The target is a putative pre-16S rRNA nuclease from the Pseudomonas syringae group.

Target sequence: MAALRLLLGIDYGTKQIGVAVGQAITGQARELCTLKAQNGVPDWDKVQALINEWKPDAIVVGLPLNMDGTPSEMSARAEKFSRKLNGRFGVTVYTHDERLTTFEAKGERMARGGQKGSYRDNPVDAIAAALLLQGWLDEHPELLNV

Starting antibody Fv, with VH and VL each numbered sequentially: VH: DVQLQESGPSLVKPSQTLSLTCSVTGDSIKRSEWSWIRKFPGNRLEYMGYVIGEDVTNYNPSLKSRISITRDTSKNQYYLDLNSVTTEDTATYYCANQGLAYWGQGTLVTVSA VL: DIVLTQSPATLSVTPGNSVSLSCRASQSIRRHLHWYQQKSHESPRLLIKAASYRISGIPSRFSGSGSGTDFTLSINSVETEDFGMYFCQQAYQLPDTFGGGTKLEIK

Here is the predicted structure of the unmutated complex.
């Protein structure tokens, strides 16, 4: 399997979509932005612009499963969104069980939000995207390019 | 290959603003995380903060509202402004890329009357 | 902030011998620990990412181990070019923090 250098992380929601970026060389994820959505549909031109700018080797979409591991309504929507990303842009998409994400740093990340950018309206979603992407990077060190 | 080079004054008076430039070659500053780190006398390193994307920043709380990290994509440069400096801000300042994987050469800034 | 405590502060070694440098975190950082070398008048150089993944171009005599709170950088058969400062850094929780360093010097 080809090594990955840069990834995007997605915290999917029907009104807001959080985006993070991950750099393979250090295995670190950072919050990037939030995209607005109407009933789960983002402005696809803005999604294309992000992909064109960042040129990710893959996208990781979080799956908000029920605590017992069964699909939830939101996890089913996230899986559908993952298929739309792959179909529209031809980018490899992984899913990540959000129950595997550590929450120890969540409060500190939320308190430290950026000063400027497109992120102001709901920083929680971009932070959530960074946490899930970090979890995925931690579980897949063999896929990262050094 | 990405190369980073710091530039700016080597001497700044107390209460002034320390302003540094990082010039980047070999990659576009639009795509990556761009950081500032400093090393105090005595070898203590401090992560100062980063800028990413369309001017999304994250700063070390120890620097409070004194720090600003900005970029100019037309010049492929990013900047550090540190306000209201004291002698305790004397340090070697580094710019770095990709989560501290690549570092500039460092520039010593002395804060002294 | 997560405190990283490096020990010893100074480690004197005869070239050809092996050494281990310690980094201890004040709370679990899982495997989000990086090791850097800084020689006199040089910038820090990334050696090991994520506790144990050696960066391309770094000699195989360098290795890292550990997870959670206790981490070790090992140098097997120290060479004269290895003398200098070694720092650990955590990237688990913002702000990133560094250890105080270990100076590796000739005995």
């Amino acid at each position: 399997m080809a090594a990955l250098r840069l990834l995007l992380g997605i915290d999917y929601g029907t009104k807001q979509i959080g985006v993070a970026v991950g750099q393979a060389i250090t295995g670190q994820a950072r919050e990037l932005c939030t995209l607005k959505a109407q009933n789960g549909v983002p402005d696809w031109d803005k999604v294309q612009a992000l992909i064109n700018e960042w040129k990710p080797d893959a996208i990781v979409v979080g799956l908000p499963l029920n605590m017992d591991g069964t699909p939830s309504e939101m996890s089913a929507r996230a899986e559908k969104f993952s298929r739309k990303l792959n179909g529209r842009f031809g980018v490899t998409v992984y899913t990540h069980d959000e129950r595997l994400t550590t929450f120890e740093a969540k409060g500190e990340r939320m308190a430290r939000g950026g000063q400027k950018g497109s992120y102001r309206d709901n920083p929680v979603d971009a932070i959530a995207a960074a946490l899930l992407l970090q979890g995925w990077l931690d579980e897949h060190p063999e896929l990262l390019n050094v | 290959d990405v190369q980073l080079q710091e530039s700016g004054p080597s001497l700044v008076k107390p209460s002034q603003t320390l302003s540094l430039t990082c010039s980047v070659t070999g990659d576009s500053i639009k795509r990556s995380e761009w950081s500032w780190i400093r090393k105090f006398p005595g070898n203590r390193l401090e992560y100062m903060g980063y800028v990413i994307g369309e001017d999304v920043t994250n700063y070390n709380p120890s620097l409070k509202s004194r720090i600003s990290i900005t970029r100019d994509t037309s010049k492929n440069q990013y900047y550090l402004d540190l306000n209201s400096v004291t002698t305790e801000d004397t340090a070697t300042y580094y710019c770095a890329n990709q989560g501290l994987a690549y570092w500039g050469q460092g520039t010593l800034v002395t804060v002294s009357a | 902030d997560i405190v990283l405590t490096q020990s010893p502060a100074t480690l004197s070694v005869t070239p050809g011998n092996s050494v281990s440098l310690s980094c201890r975190a004040s709370q679990s950082i899982r495997r989000h620990l990086h090791w850097y070398q800084q020689k006199s008048h040089e910038s820090p150089r990334l050696l090991i990412k994520a506790a144990s993944y050696r960066i391309s171009g770094i000699p195989s005599r360098f290795s890292g181990s550990g997870s959670g709170t206790d981490f070790t950088l090992s140098i097997n058969s120290v060479e004269t070019e290895d003398f200098g400062m070694y720092f650990c850094q955590q990237a688990y929780q913002l702000p990133d923090t560094f250890g105080g360093g270990t100076k590796l010097e000739i005995k």

All structures and binding outcomes here are computed predictions, and none has been tested by experiment.

VL Lys49, a framework residue, hydrogen-bonds to the backbone of target Ala24 and Ile25 and rests against Ile25. Might the K49L variant be expected to bind the target more poorly?

Prediction: Yes, far poorer binding is expected, and the starting design stays. No reliable bound arrangement emerges. Leucine cannot donate side-chain hydrogen bonds, so the mutation probably removes an anchor on this target loop.

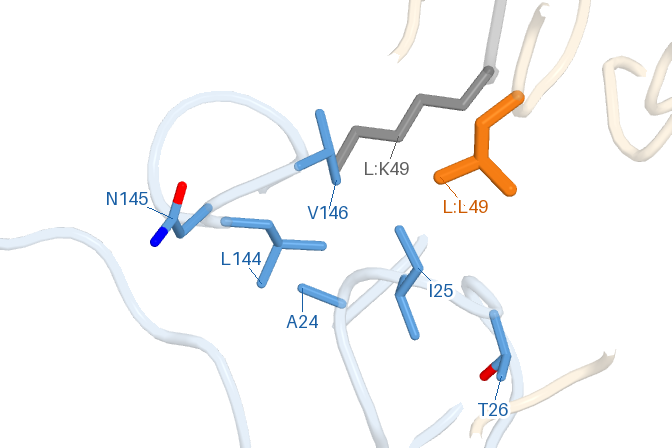
VL K49L beside target Ala24, Ile25 and Leu144, with the old side chain gray, the new one orange and target residues blue. The close-ups each come from a single predicted structure, whose polar contacts are dashed; the text goes by what most predictions agree on, which may be fewer bonds.

VL Leu94, in CDR-L3, lies against target Arg112. What happens to binding in the L94R variant?

Prediction: It likely goes up, making this candidate the best design so far. Arg94 forms a salt bridge with target Glu31, and VL Lys49 gains contact with target Thr26. The new ion pair seems to outweigh the repulsion from nearby target Arg30 and Arg112.

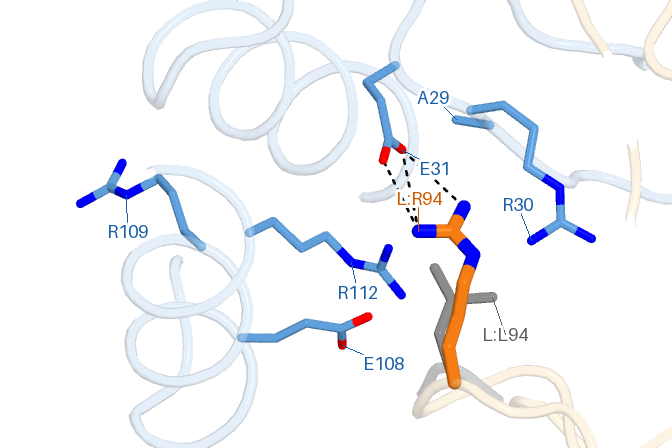
VL L94R with target Arg30, Glu31, Arg109 and Arg112.

VL Asp96, in the same loop, forms a salt bridge with target Arg30. Would the D96E variant hurt the binder's grip on the target?

Prediction: No, it should improve it, and Glu96 is carried forward with Arg94. The salt bridge remains, with no new partner to explain the gain. Glutamate's extra methylene may let the charges meet at a more comfortable angle or distance.

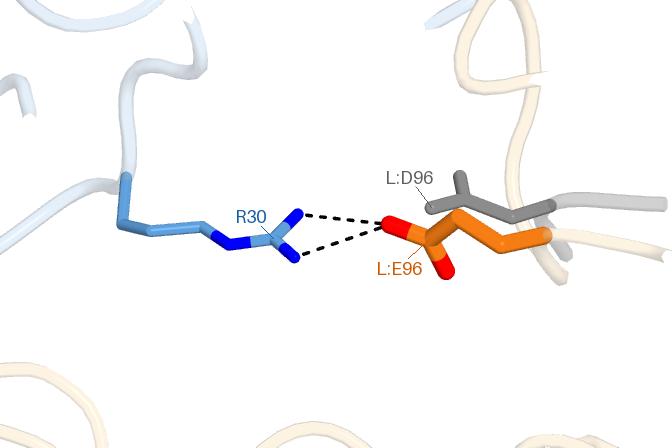
VL D96E with target Arg30.

VL His32, in CDR-L1, hydrogen-bonds to target Asp138. Might the H32K variant be expected to bind more poorly?

Prediction: No; binding should be similar, and His32 stays. Lysine makes a salt bridge to the same aspartate. Either polar partner appears adequate, perhaps because the cost of desolvating and ordering a lysine offsets its attraction.

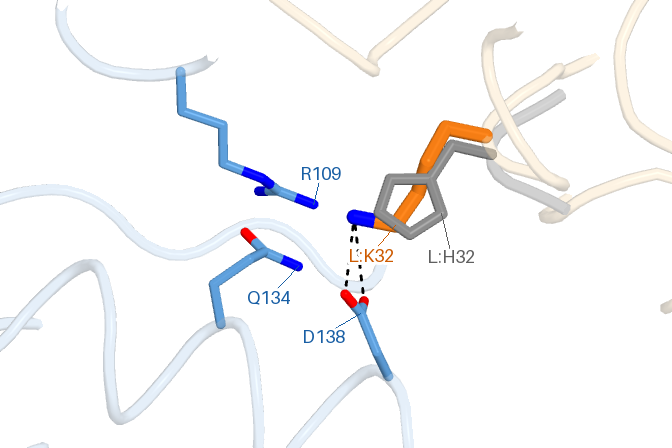
VL H32K with target Gln134 and Asp138.

VH Trp34, in CDR-H1, has no lasting contact with the target. What happens to binding in the W34N variant?

Prediction: It likely rises, and Asn34 joins the best design so far. Asparagine makes no steady contact either. However, VH Arg31 gains a hydrogen bond to the backbone of target Lys55, and the backbone of VH Glu33 gains one to target Gln23, while VL Lys49 loses its packing against target Ile25. Removing the bulky ring may let CDR-H1 settle into a better position.

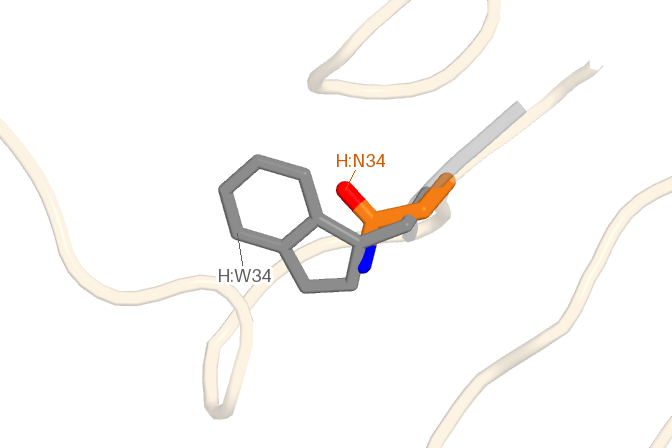
VH W34N, with no target residue near enough to show.

VL Tyr92, in CDR-L3, only grazes target Thr102, Glu104 and Glu108. Would the Y92Q variant hurt the binder's grip?

Prediction: No, binding should hold steady, and the mutation is not kept. Glutamine just brushes Glu108. VL Arg30 gains a salt bridge to target Asp138, while VL His32 loses contact with target Gln134. The tyrosine ring probably contributes little.

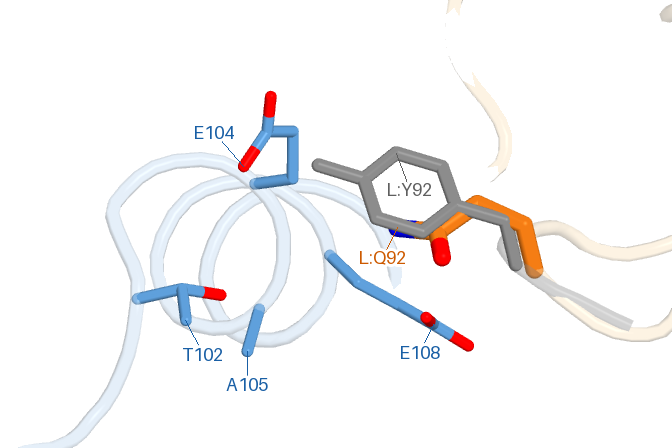
VL Y92Q with target Thr102, Glu104 and Glu108.

VH Tyr59, in CDR-H2, lightly brushes target Gln115 and Ser118. Might the Y59K variant be expected to bind more poorly?

Prediction: No; similar binding is expected, so Tyr59 remains. Lysine finds no stable partner, which suggests this position is too peripheral for the ring or the charge to matter.

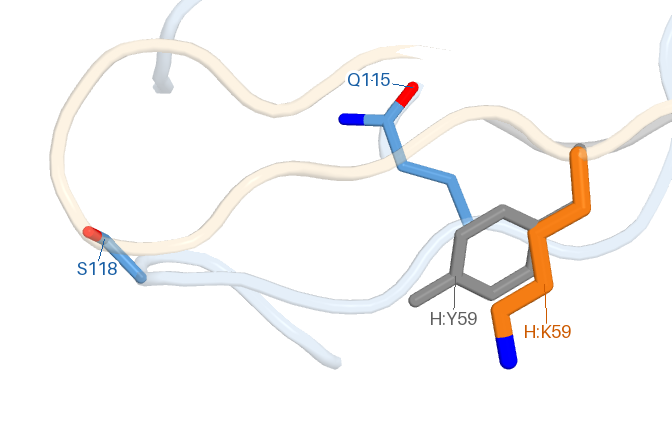
VH Y59K with target Gln115 and Ser118.

VL Tyr92, at the fringe of target Thr102, Glu104 and Glu108, can also be swapped for an aliphatic residue. What happens to binding in the Y92L variant?

Prediction: It likely stays put, and tyrosine is retained. Leucine makes no lasting target contact. VL Arg30 again pairs with target Asp138, and VH Arg31 loses contact with target Leu6. With aromatic, polar and aliphatic residues faring alike, position 92 seems to carry little of the interface.

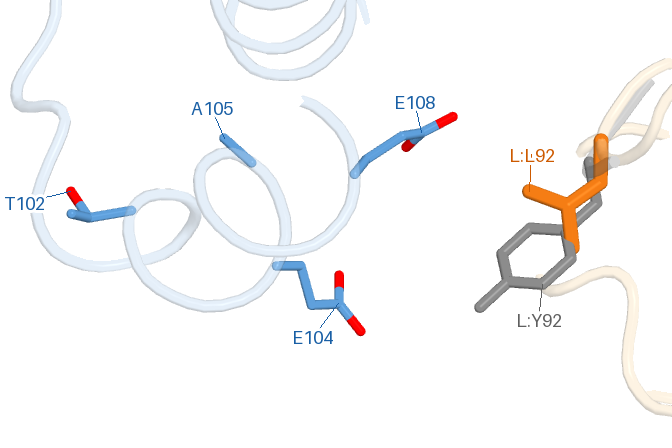
VL Y92L with target Thr102, Glu104 and Glu108.

VH Asn58, in CDR-H2, hydrogen-bonds to the backbone of target Gly113. Would the N58Y variant weaken the binder's hold?

Prediction: No, binding should be about the same, and Asn58 stays. Tyrosine gives up the hydrogen bond and leans on target Gln115, possibly an even trade. The VL Arg30 bridge to target Asp138 appears, and VH Arg31 again leaves target Leu6.

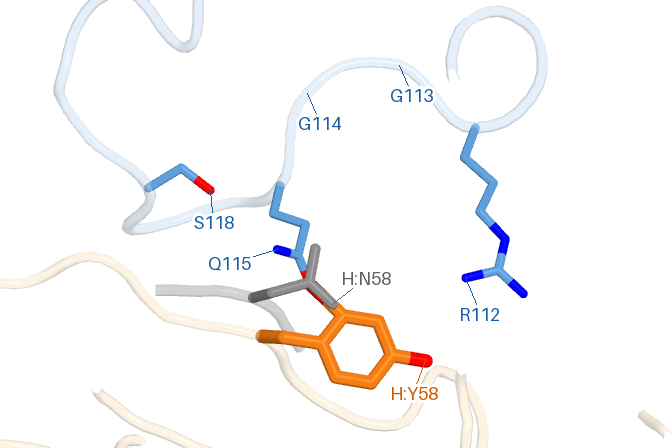
VH N58Y with target Gly113, Gly114 and Gln115.

Serine is a shorter polar alternative to VH Asn58, the partner of target Gly113. Might the N58S variant be expected to bind more poorly?

Prediction: No; binding should again be similar, and the candidate is set aside. Serine has no steady target contact, while VL Arg30 gains a hydrogen bond to target Thr102 and the bridge to Asp138. Both substitutions suggest that the Gly113 bond is dispensable or easily compensated.

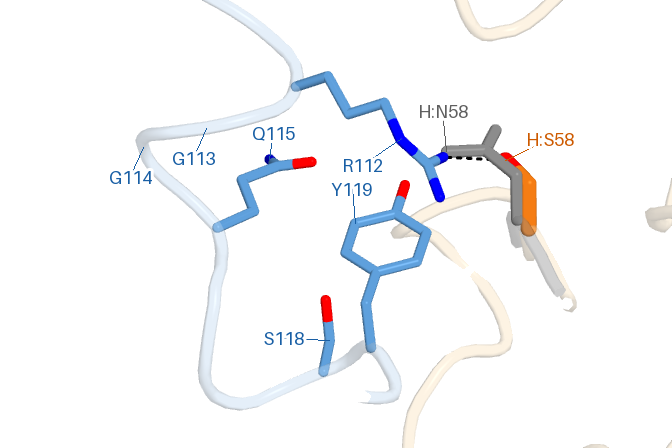
VH N58S with target Gly113, Gln115 and Ser118.

VL Arg54, in CDR-L2, does not engage the target consistently. What happens to binding in the R54H variant?

Prediction: It likely stays level, so Arg54 remains. Histidine makes no stable contact either. The bridge from VL Arg30 to target Asp138 recurs, but it accompanies several neutral mutations and seems insufficient by itself to improve the design.

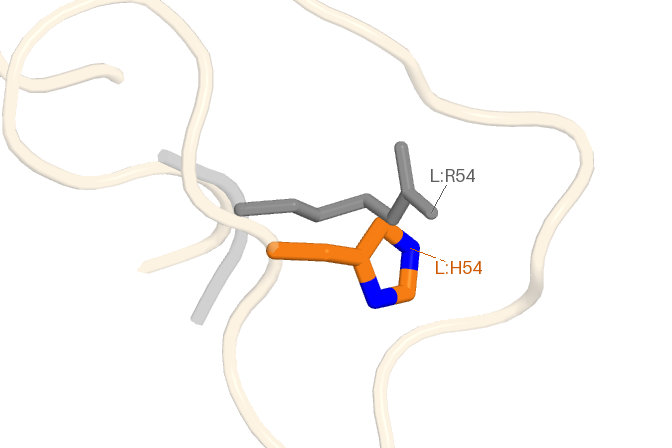
VL R54H, with no target residue close enough to draw.

VH Ala101, in CDR-H3, sits against target Ile25. Would the A101E variant hurt the binder's grip?

Prediction: Yes, it should weaken binding severely, and Ala101 stays. Glutamate still touches Ile25, and VL Lys49 regains contact with it, but CDR-H1 suffers. VH Arg31 loses target Leu6 and its bond to the Lys55 backbone, ending up near that lysine's positive charge. VH Glu33 loses its backbone bond to target Gln23. A larger, charged group against a hydrophobic residue plausibly shifts the whole VH domain.

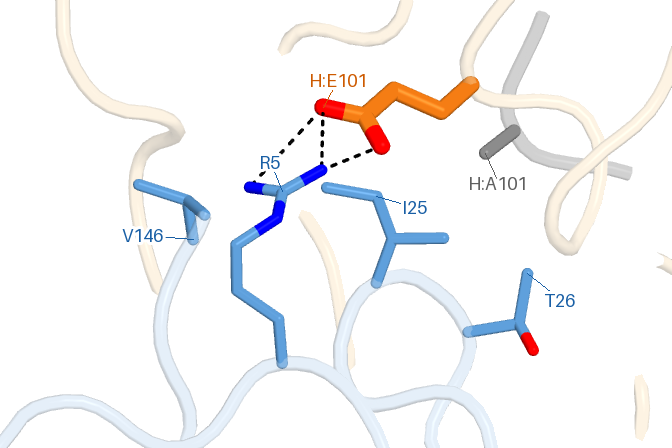
VH A101E with target Arg5, Ile25 and Thr26.

VH Ile52, in CDR-H2, nestles against target Val21, Arg30 and Trp54. Might the I52L variant be expected to bind more poorly?

Prediction: No; comparable binding is expected, and Ile52 is kept. Leucine holds all three contacts and adds target Leu32, while VH Arg31 loses target Leu6 and VL Ala91 loses target Gln28. This largely hydrophobic patch appears to accept either isomer.

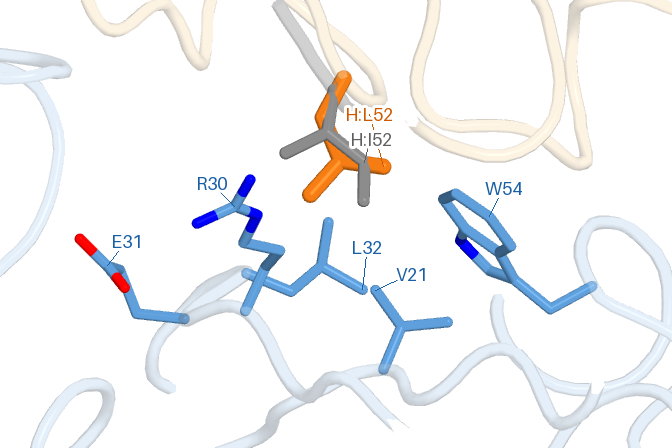
VH I52L with target Val21, Arg30, Leu32 and Trp54.

VL Ala91, in CDR-L3, rests on target Gln28. What happens to binding in the A91G variant?

Prediction: It likely changes little, and Ala91 remains. Glycine scarcely reaches Gln28, so the lost methyl group probably adds little.

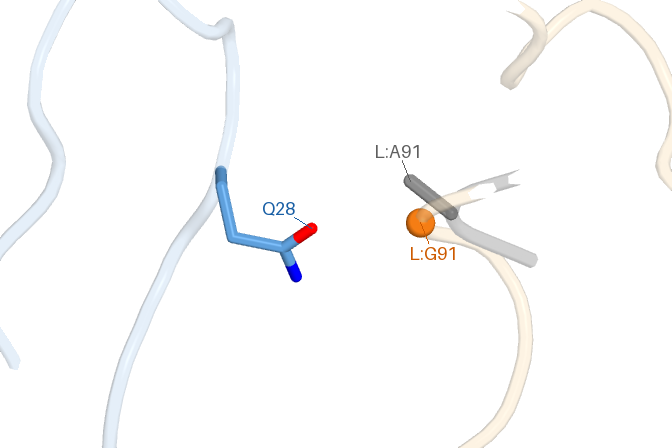
VL A91G with target Gln28.

The best design overall carries VL L94R, VL D96E and VH W34N, and it is predicted to bind far better than the starting antibody.

Final sequence: VH: DVQLQESGPSLVKPSQTLSLTCSVTGDSIKRSENSWIRKFPGNRLEYMGYVIGEDVTNYNPSLKSRISITRDTSKNQYYLDLNSVTTEDTATYYCANQGLAYWGQGTLVTVSA VL: DIVLTQSPATLSVTPGNSVSLSCRASQSIRRHLHWYQQKSHESPRLLIKAASYRISGIPSRFSGSGSGTDFTLSINSVETEDFGMYFCQQAYQRPETFGGGTKLEIK

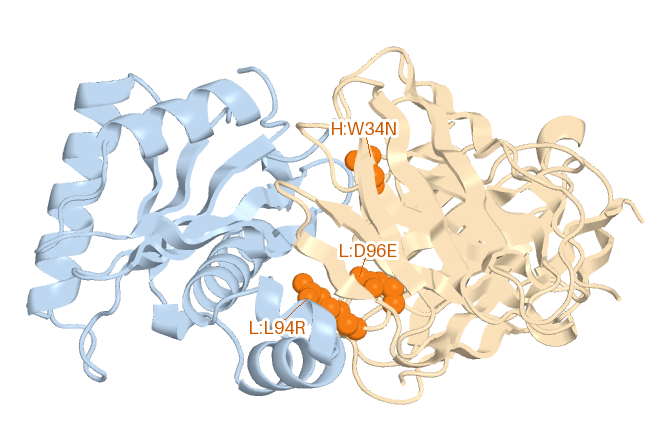
The final complex, with the target pale blue, the binder pale orange and the mutated side chains as orange spheres.

The predictions favor complementary charges at target Arg30 and Glu31. Glutamates at VH 33 and VL 96 pair with Arg30, and arginine at VL 94 reaches Glu31 despite its positive neighbors. VH Tyr50 also packs against Arg30, as does isoleucine or leucine at VH 52, which covers target Val21 and Trp54 too.

Around target Ile25, they favor a small nonpolar residue at VH 101, flanked by VH Gln98 and Tyr102, and lysine at VL 49, which in the final model bonds to the backbone of target Ala24 and Leu144. Target Asp138 suits a hydrogen-bond donor at VL 32, either histidine or lysine. Asparagine is preferred to tryptophan at VH 34, apparently because it helps VH Arg31 and Glu33 make their hydrogen bonds.

VH 58 and 59 and VL 54, 91 and 92 tolerate the substitutions tried without predicted gain. The changes to avoid both border target Ile25: a hydrophobic replacement for VL Lys49, and a larger acidic side chain at VH 101.